# Substitutions in a minibinder against a flavodoxin family protein

Target, a flavodoxin family protein from a Pseudomonadota bacterium: MKSLVIFSSQTNNTRKLAEAVAMELDAEMVPVDQAEDLAGYDRIALGFWFKGGGPDPATQEFLPKLAGKTVFFFATHGASANSSHAKNGLDKAGELAVGAVIAGSFSCPGEVSAKVQATVAEKNPKAPWLPDAPAAAGHPDANDIALLRQAIRTAFPRSHP

Starting binder, 74 residues: SAEEAEEEFMKKYGLSREEYDQLVELIENEFPDIFEKYPGKRFDVYITPDILELFLVLPEEEKRKFLDDYLKKQ

Structure prediction before any mutation:
Amino acid sequence: MKSLVIFSSQTNNTRKLAEAVAMELDAEMVPVDQAEDLAGYDRIALGFWFKGGGPDPATQEFLPKLAGKTVFFFATHGASANSSHAKNGLDKAGELAVGAVIAGSFSCPGEVSAKVQATVAEKNPKAPWLPDAPAAAGHPDANDIALLRQAIRTAFPRSHP
Amino acid sequence: SAEEAEEEFMKKYGLSREEYDQLVELIENEFPDIFEKYPGKRFDVYITPDILELFLVLPEEEKRKFLDDYLKKQ
Repeated sequence: MKSLVIFSSQTNNTRKLAEAVAMELDAEMVPVDQAEDLAGYDRIALGFWFKGGGPDPATQEFLPKLAGKTVFFFATHGASANSSHAKNGLDKAGELAVGAVIAGSFSCPGEVSAKVQATVAEKNPKAPWLPDAPAAAGHPDANDIALLRQAIRTAFPRSHP
Repeated sequence: SAEEAEEEFMKKYGLSREEYDQLVELIENEFPDIFEKYPGKRFDVYITPDILELFLVLPEEEKRKFLDDYLKKQ
């Protein structure tokens, strides 16, 4: 079975995850806006970020192209781990991937830019995520990567375990 | 245009496009119950920098009303 890693992001957060997945699968890695021909691939690992409670716009446009593929989703989200918001966004991605088999998913916190933190602290110092932003520093970290690699191994098992 | 307004906001606060999108994502993640009412609707599609700056300083109840009205009209 041949795998491809596709990612939507110029963020370091989602790129870190995509690099780890590509290494685990020994797979090529392409940005979502350059993913044109999927005919030679059976398994797609798709990385994205959340906007408006769902996948980012480039990913939303791409998701219908996954028909007939086995898919693994991975994403970064705001400061808090394992939020219901992340689960809802991953579920929406599955709904848009009509005709795909969703083999698994993963999400973890992503570091919030110091400039973003400063902008919000100036305008809205009571923002509920702002106290959590320091704990997200350095994420995705080595532990996140280890959990991601375990999730992708489970979702995309090798032919000869 | 909306794109020009976003670029003006980014320039004012020294934000990259990635950082601007992160800011919007964080705002949307503060109110998941509101966005669940309006599937497929987006917060930043028609927001100018002046409106975004005003939104950031609103009390929570006023933010909720603003978002509900905004998403309903999309």

In the starting model, binder helix 2 ran across the site. It passed target loop residues T11, W49 to G52 and E111 to S113, and reached H85, P128 and W129. Binder helix 1, the loop after it and helix 4 met the target helix bearing K115, V116, T119 and K123.

All structures and binding outcomes here were predicted from modeled interfaces, and none was measured. Each design was compared with its parent, the best design up to that point.

## Design 1: P32E

Binder P32, in helix 2, had no steady contact with the target. Glutamate there was expected to help, and the design became the parent. E32 packed against target S84 and H85 and hydrogen-bonded to H85 and N88, while binder E25 also gained a hydrogen bond to H85. The carboxylate probably suited this polar patch, and removing a proline may have eased strain in the helix.

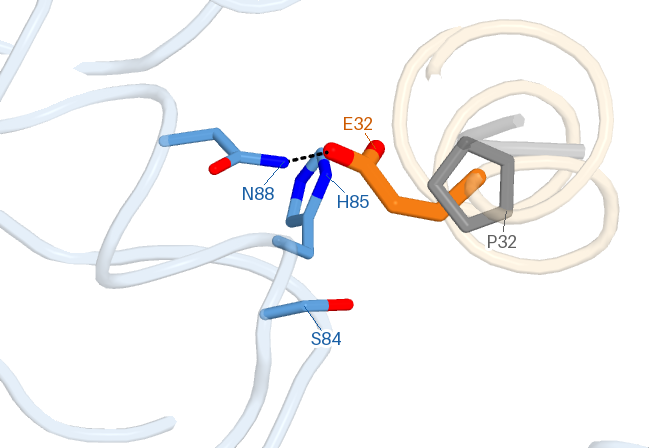
P32E beside target S84, H85 and N88, with the old side chain gray, the new one orange and target residues blue. Each close-up shows one of several predicted models, with close polar atoms joined by dashes; some don't hold up in repeat predictions, and the text doesn't count them.

## Design 2: F55Q

F55, in binder helix 4, hydrogen-bonded through its backbone to target N124. The substitution brought a large predicted loss, and the complex could no longer be modeled with confidence. Glutamine offers the same backbone groups, so the ring may have mattered for holding the binder's own fold together.

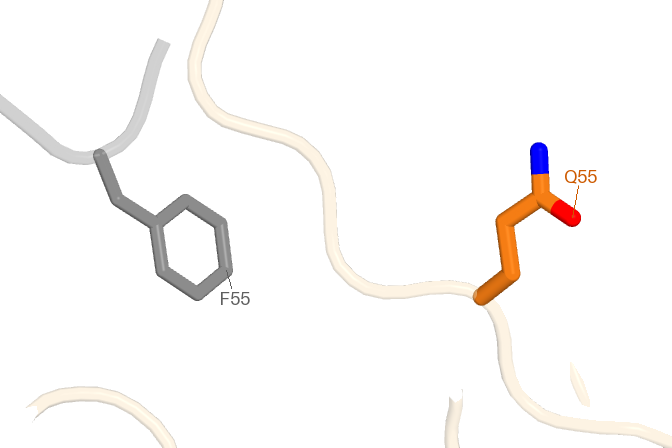
F55Q laid onto the parent's pose, with no target residue near enough to draw.

## Design 3: N29V

Binder N29, in helix 2, hydrogen-bonded to the backbone of target G78 and lay against A79 and H85. Valine was computed to be unfavorable. It kept the packing but lost the hydrogen bond, and the bonds from binder E32 to target H85 and binder E36 to target N88 also disappeared. A nonpolar side chain seemed a poorer fit among these polar groups.

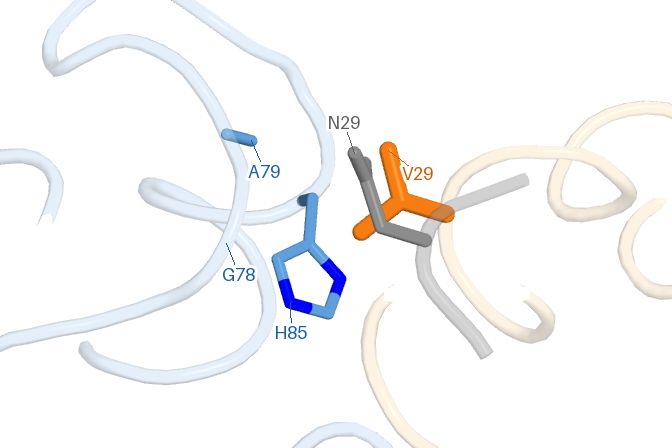
N29V with target G78, A79 and H85.

## Design 4: L15F

L15, in the loop between binder helices 1 and 2, touched target K115. The phenylalanine variant was expected to be a stronger binder and became the parent. Its ring reached target V116 and T119 as well as K115, and binder Y13 regained a contact with target K123. The broader side chain probably covered more of the nonpolar surface of this target helix.

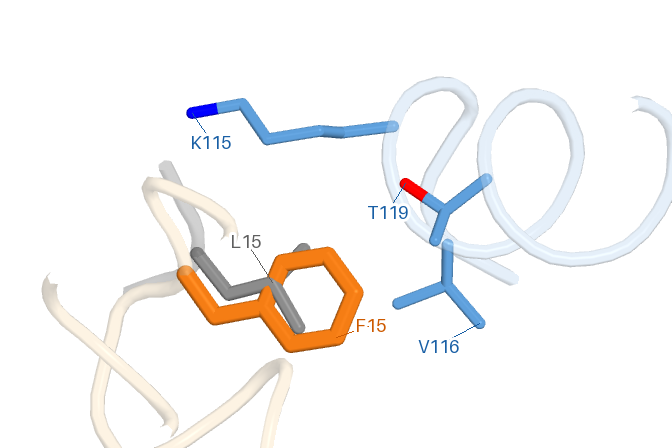
L15F with target K115, V116 and T119.

## Design 5: F15L + D21N + K63R

Binder F15 covered target K115, V116 and T119, D21 in helix 2 rested on target W49, and K63 in helix 5 grazed target N124. Together the substitutions were expected to reduce affinity sharply. L15 reached only K115, N21 stayed on W49, and R63 hydrogen-bonded to N124. Reversing L15F likely explained part of the loss, but the shares of the other substitutions could not be separated.

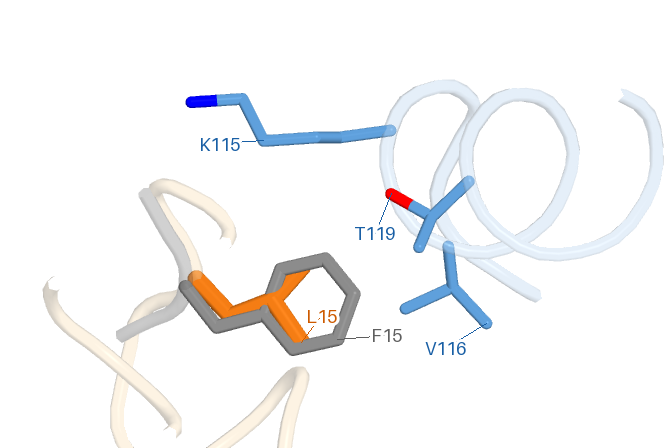
F15L with target K115, V116 and T119.

## Design 6: E60M

E60, in binder helix 5, lay against target P128. Methionine was expected to hurt. It made only marginal contact with P128, and binder helix 2 lost contacts with target G52, H77 and G78. Glutamate may have helped seat this edge of the binder, though the contacts did not show how.

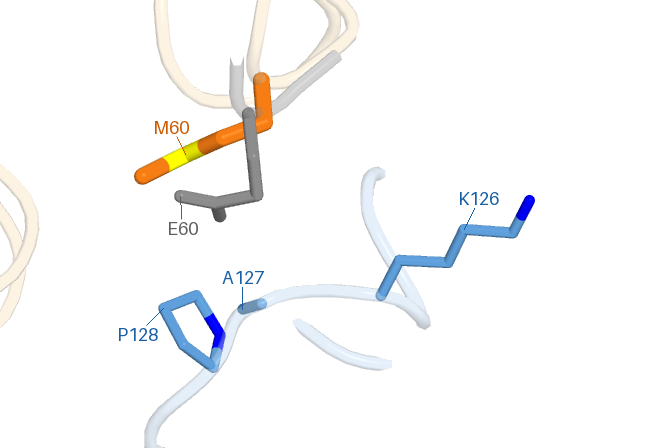
E60M with target K126, A127 and P128.

## Design 7: L23W

Binder L23, in helix 2, rested on target V116. Tryptophan was computed to be strongly unfavorable. It still touched V116 but found no new partner, while binder E30 lost its packing on target W129 and binder Y46 left target G52. The indole was probably too bulky for the space and disturbed the fit elsewhere.

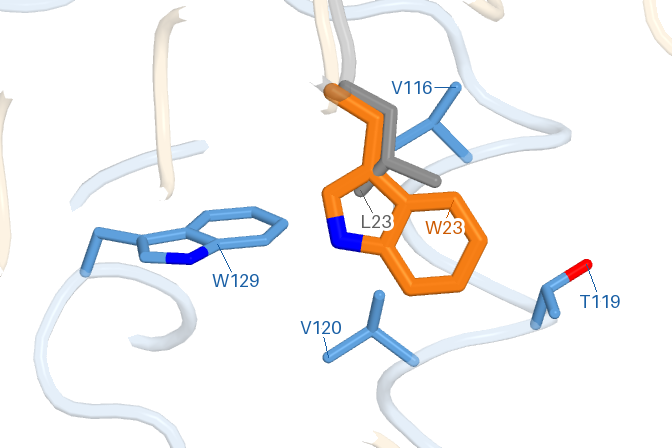
L23W with target V116, T119, V120 and W129.

## Design 8: F43L

F43, in binder helix 3, touched target G53 and K92. Leucine left predicted binding essentially unchanged, and the parent was kept. L43 packed against target G54, Q60 and K92 and formed a backbone-to-backbone hydrogen bond with G52. This position apparently did not need an aromatic ring, and the added contacts brought no computed advantage.

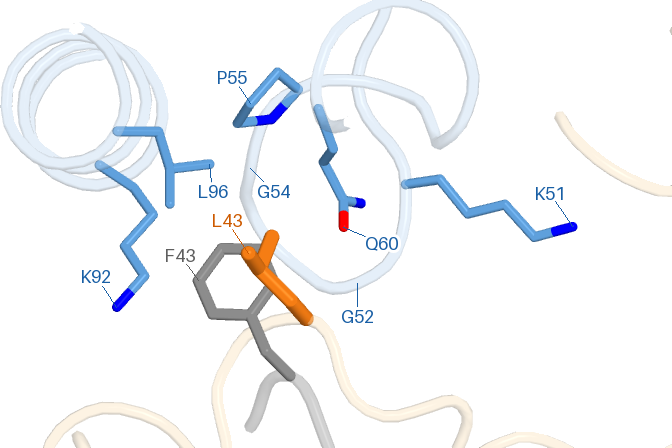
F43L with nearby target residues, including G52, G54, Q60 and K92.

## Design 9: F15I + E32M + L58V

Binder F15 lay across target K115, V116 and T119, and E32 hydrogen-bonded to target H85 and N88. Binder L58, in a loop, made a backbone hydrogen bond to target N124. The combination gave a large predicted loss. I15 touched only K115, M32 packed on H85 without hydrogen bonds, and V58 had no steady contact. Several parts of the interface thinned at once, so no single substitution could be blamed.

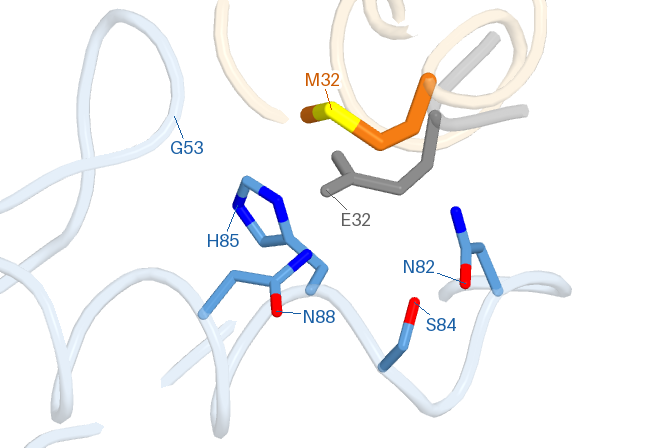
E32M with nearby target residues, including S84, H85 and N88.

## Design 10: Q22F

Q22, in binder helix 2, hydrogen-bonded to the backbone of target E111 and S113 and touched V112. With phenylalanine, the design was expected to be a much weaker binder. The ring packed widely, against target H77, G78 and G110 to V112, but could make neither hydrogen bond. Covering backbone polar groups without giving them a partner probably cost more than the packing returned.

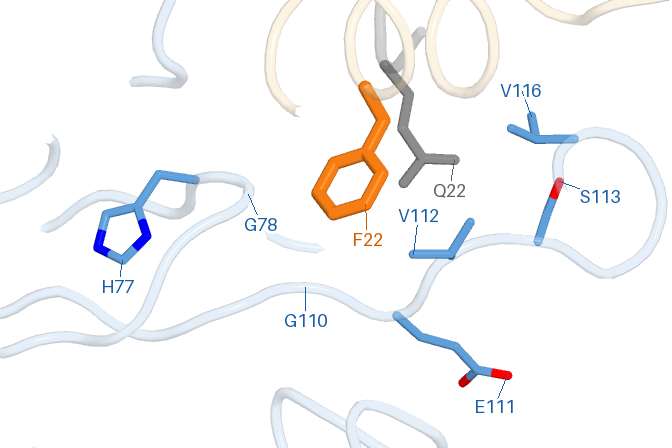
Q22F with target H77, G78, G110 to S113 and V116.

## Design 11: S1G + E19D + I27F

Binder S1, at the N terminus, and I27, in helix 2, had no steady target contacts. Binder E19, also in helix 2, hydrogen-bonded to target S113 and packed on S113, K115 and V116. The set was expected to enhance affinity and became the parent.

D19 kept the S113 hydrogen bond and the V116 contact, while G1 and F27 still had no steady partner on the target. Elsewhere, binder Y13 replaced G14 in bonding to target K115, and binder L26 met target V112. These rearrangements did not clearly explain the gain, and no substitution could be credited alone.

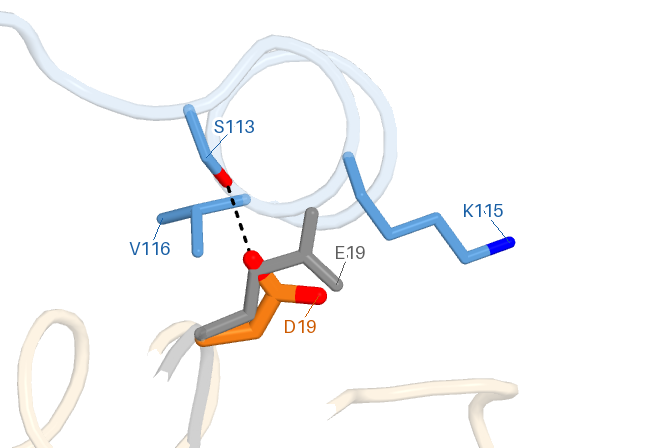
E19D with target S113, K115 and V116.

## Design 12: E25D + N29A + V57G

In binder helix 2, E25 packed on target F50 and H77 and hydrogen-bonded to H85, which N29 also touched. V57, in binder helix 4, brushed target K123 and N124. The combination was computed to be about neutral, so the parent stayed. D25 gave up the packing but kept the H85 bond and added one to the target G78 backbone. A29 still touched H85, and G57 had no steady contact. Gains and losses may have canceled.

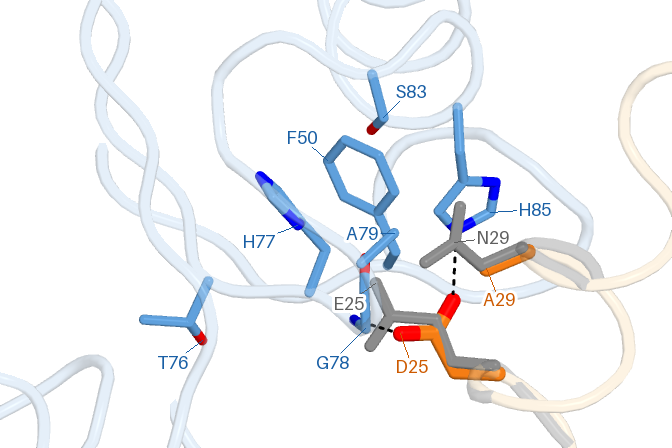
E25D and N29A with nearby target residues, including F50, H77, G78 and H85.

## Design 13: N29A

This design changed only binder N29, which lay against target H85. Alanine was expected to reduce affinity. It kept that contact, but binder E28, R42 and F43 lost their packing on target K51, G53 and K92, respectively. As with valine, the missing amide may have mattered, although N29 showed no target hydrogen bond in this parent. The result suggested that E25D, V57G or both had offset the cost in design 12.

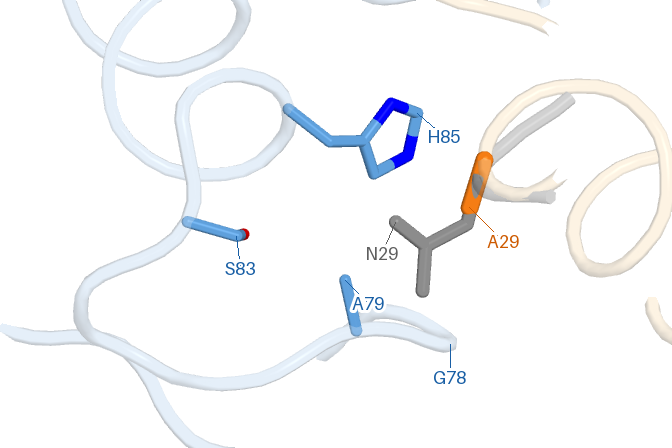
N29A with target G78, A79, S83 and H85.

## Design 14: E18S + D21L + E25Y

Along binder helix 2, E18 touched target Q10 and T11, D21 touched W49, and E25 engaged F50, H77 and H85. Replacing these acids was expected to hurt badly. The binder shifted: S18 bonded to the target N12 backbone, L21 moved to target Q10, and Y25 lay against target W49, F50 and K51. Binder positions 25 and 29 both lost target H85. The new packing seemed a poor trade for the polar anchoring, though the substitutions were not tested separately.

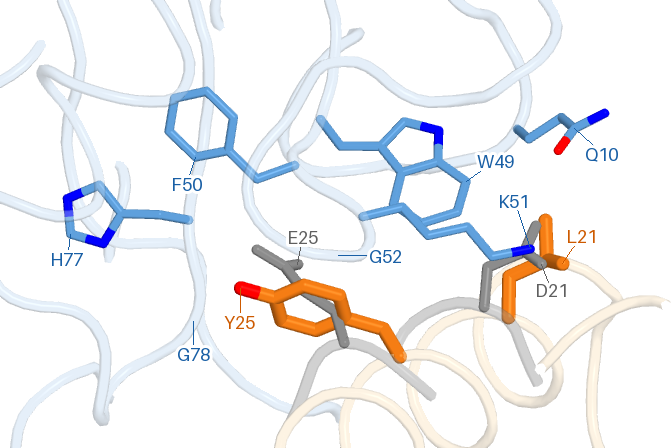
E25Y and D21L with nearby target residues, including Q10, W49, F50 and K51.

## Design 15: E28K

Binder E28, in helix 2, lay against target K51 and hydrogen-bonded to the G52 backbone. Reversing its charge produced a large predicted loss. K28 had no steady contact, the binder moved, and binder E25 and L26 lost their packing on target F50, H77 and G78. Lysine could not accept a hydrogen bond as the carboxylate could, and was probably repelled by K51.

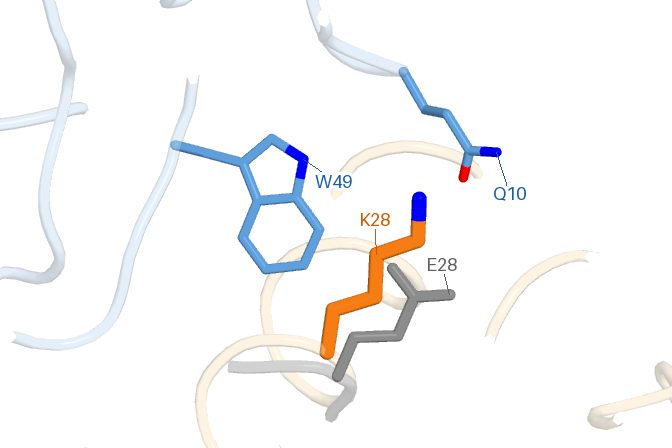
E28K with target Q10 and W49, the parent binder laid onto the new pose.

## Design 16: Y13F + L26I + E60R

Y13, in binder helix 1, packed on target T119 and K123 and bonded through its backbone to K115. Binder L26, in helix 2, touched target G78, V112 and W129, and binder E60 touched target P128. The design was expected to bind far more weakly. F13 retained only T119, I26 lost G78, and R60 hardly reached P128. Binder E30 also left target W129. Small losses may have accumulated, and design 6 made the removal of E60 a plausible contributor.

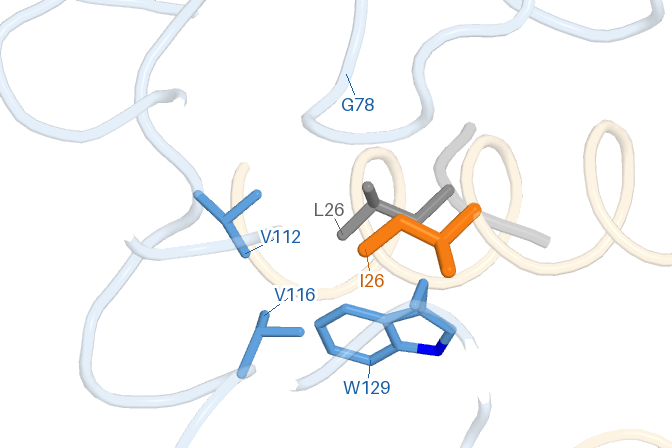
L26I with target G78, V112, V116 and W129.

## Design 17: R17E

R17, in binder helix 2, only grazed target Q10. Glutamate was computed to be unfavorable. Its contact with Q10 was just as marginal, while binder R42, F43 and Y46 lost packing on target G53, K92 and K51, respectively. The local contacts did not explain the result, and the effect may have passed through the already acidic binder's own structure.

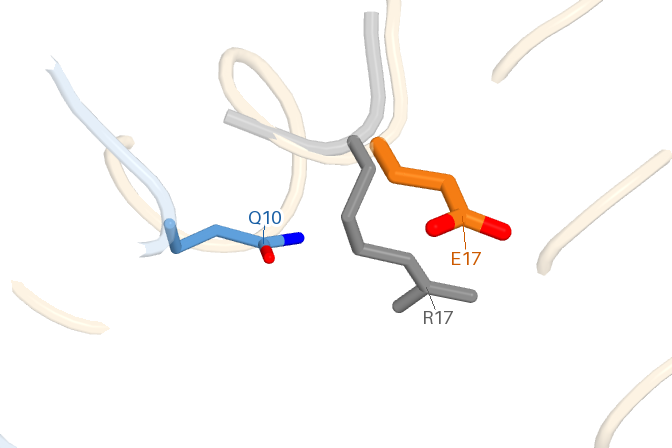
R17E with target Q10.

## Design 18: E18S + E28Q + E60K

Binder E18 touched target Q10 and T11, binder E28 engaged target K51 and G52, and binder E60 rested on target P128. The predicted loss from replacing them was large. S18 just brushed target N12, Q28 packed on target W49 and K51 without the G52 hydrogen bond, and K60 had no steady contact. This fit earlier signs that positions 28 and 60 preferred an acid, without isolating either.

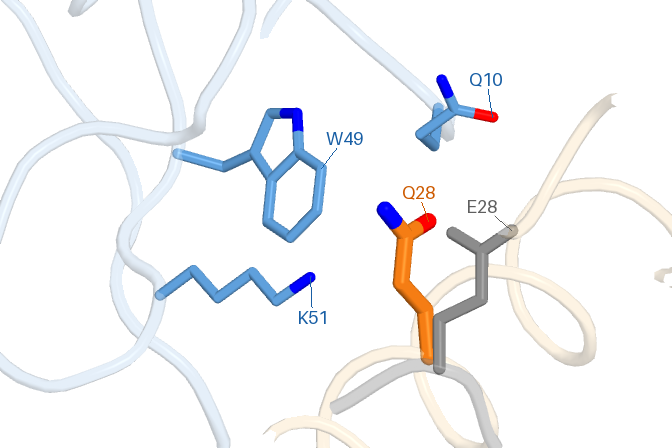
E28Q with target Q10, W49 and K51, the parent binder laid onto the new pose.

## Design 19: N29M

Binder N29 lay against target H85 in the parent. Methionine was expected to hurt. It reached target G78 and A79 as well as H85, but binder L26 lost target G78 and V112, and binder Y13 lost its bond to target K115. The longer chain may have crowded L26. Since valine and alanine were also predicted losses, the common cost was more likely the removal of the polar amide.

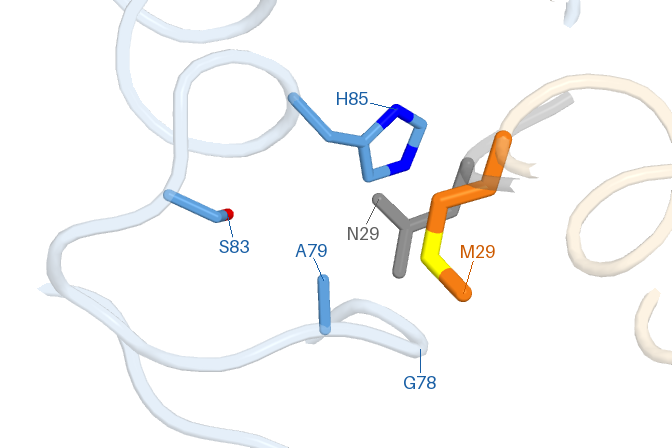
N29M with target G78, A79, S83 and H85.

## The resulting binder

Design 11 was the best overall, carrying S1G, L15F, E19D, I27F and P32E. It was expected to be a much stronger binder than the starting design, and its interface was modeled with confidence.

Final sequence: GAEEAEEEFMKKYGFSREDYDQLVELFENEFEDIFEKYPGKRFDVYITPDILELFLVLPEEEKRKFLDDYLKKQ

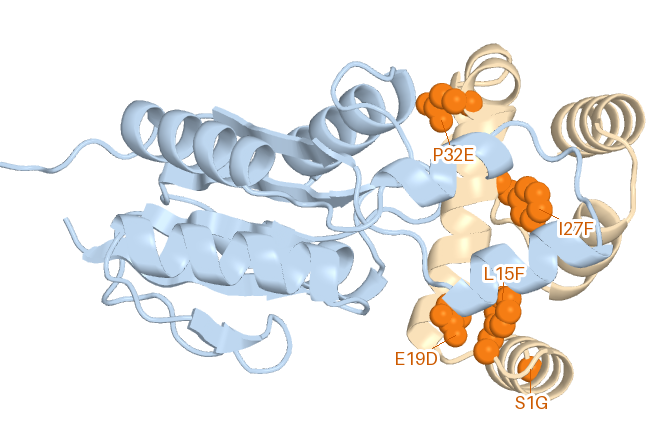
The final complex, with the target pale blue, the binder pale orange and side chains that differ from the start as orange spheres.

## What the predictions favor against this target

The predictions favored a largely polar, acidic face on binder helix 2. The clearest preferences were Q22 against the backbone of target E111 and S113, E28 at target K51 and G52, and E32 at target H85 and N88. Asparagine at binder position 29 did better than each nonpolar replacement tried alone. Acids at binder positions 19 and 25 bonded to target S113 and H85, though they were varied only in combinations.

Nonpolar contact was favored where size matched the surface: F15 across target K115, V116 and T119, and leucine rather than tryptophan at binder position 23. Binder Y13 and L26 added packing, with less direct evidence for their importance. Binder position 43 accepted phenylalanine or leucine. At the margins, the models preferred to keep binder R17, F55 and E60, despite their sparse contacts.

The computed results argued against a positive charge facing target K51, against extra bulk at binder position 23, and against trading hydrogen bonds to the target backbone for hydrophobic packing. Both Q22F and N29M touched more of the target than the residues they replaced, yet both were predicted to bind more weakly.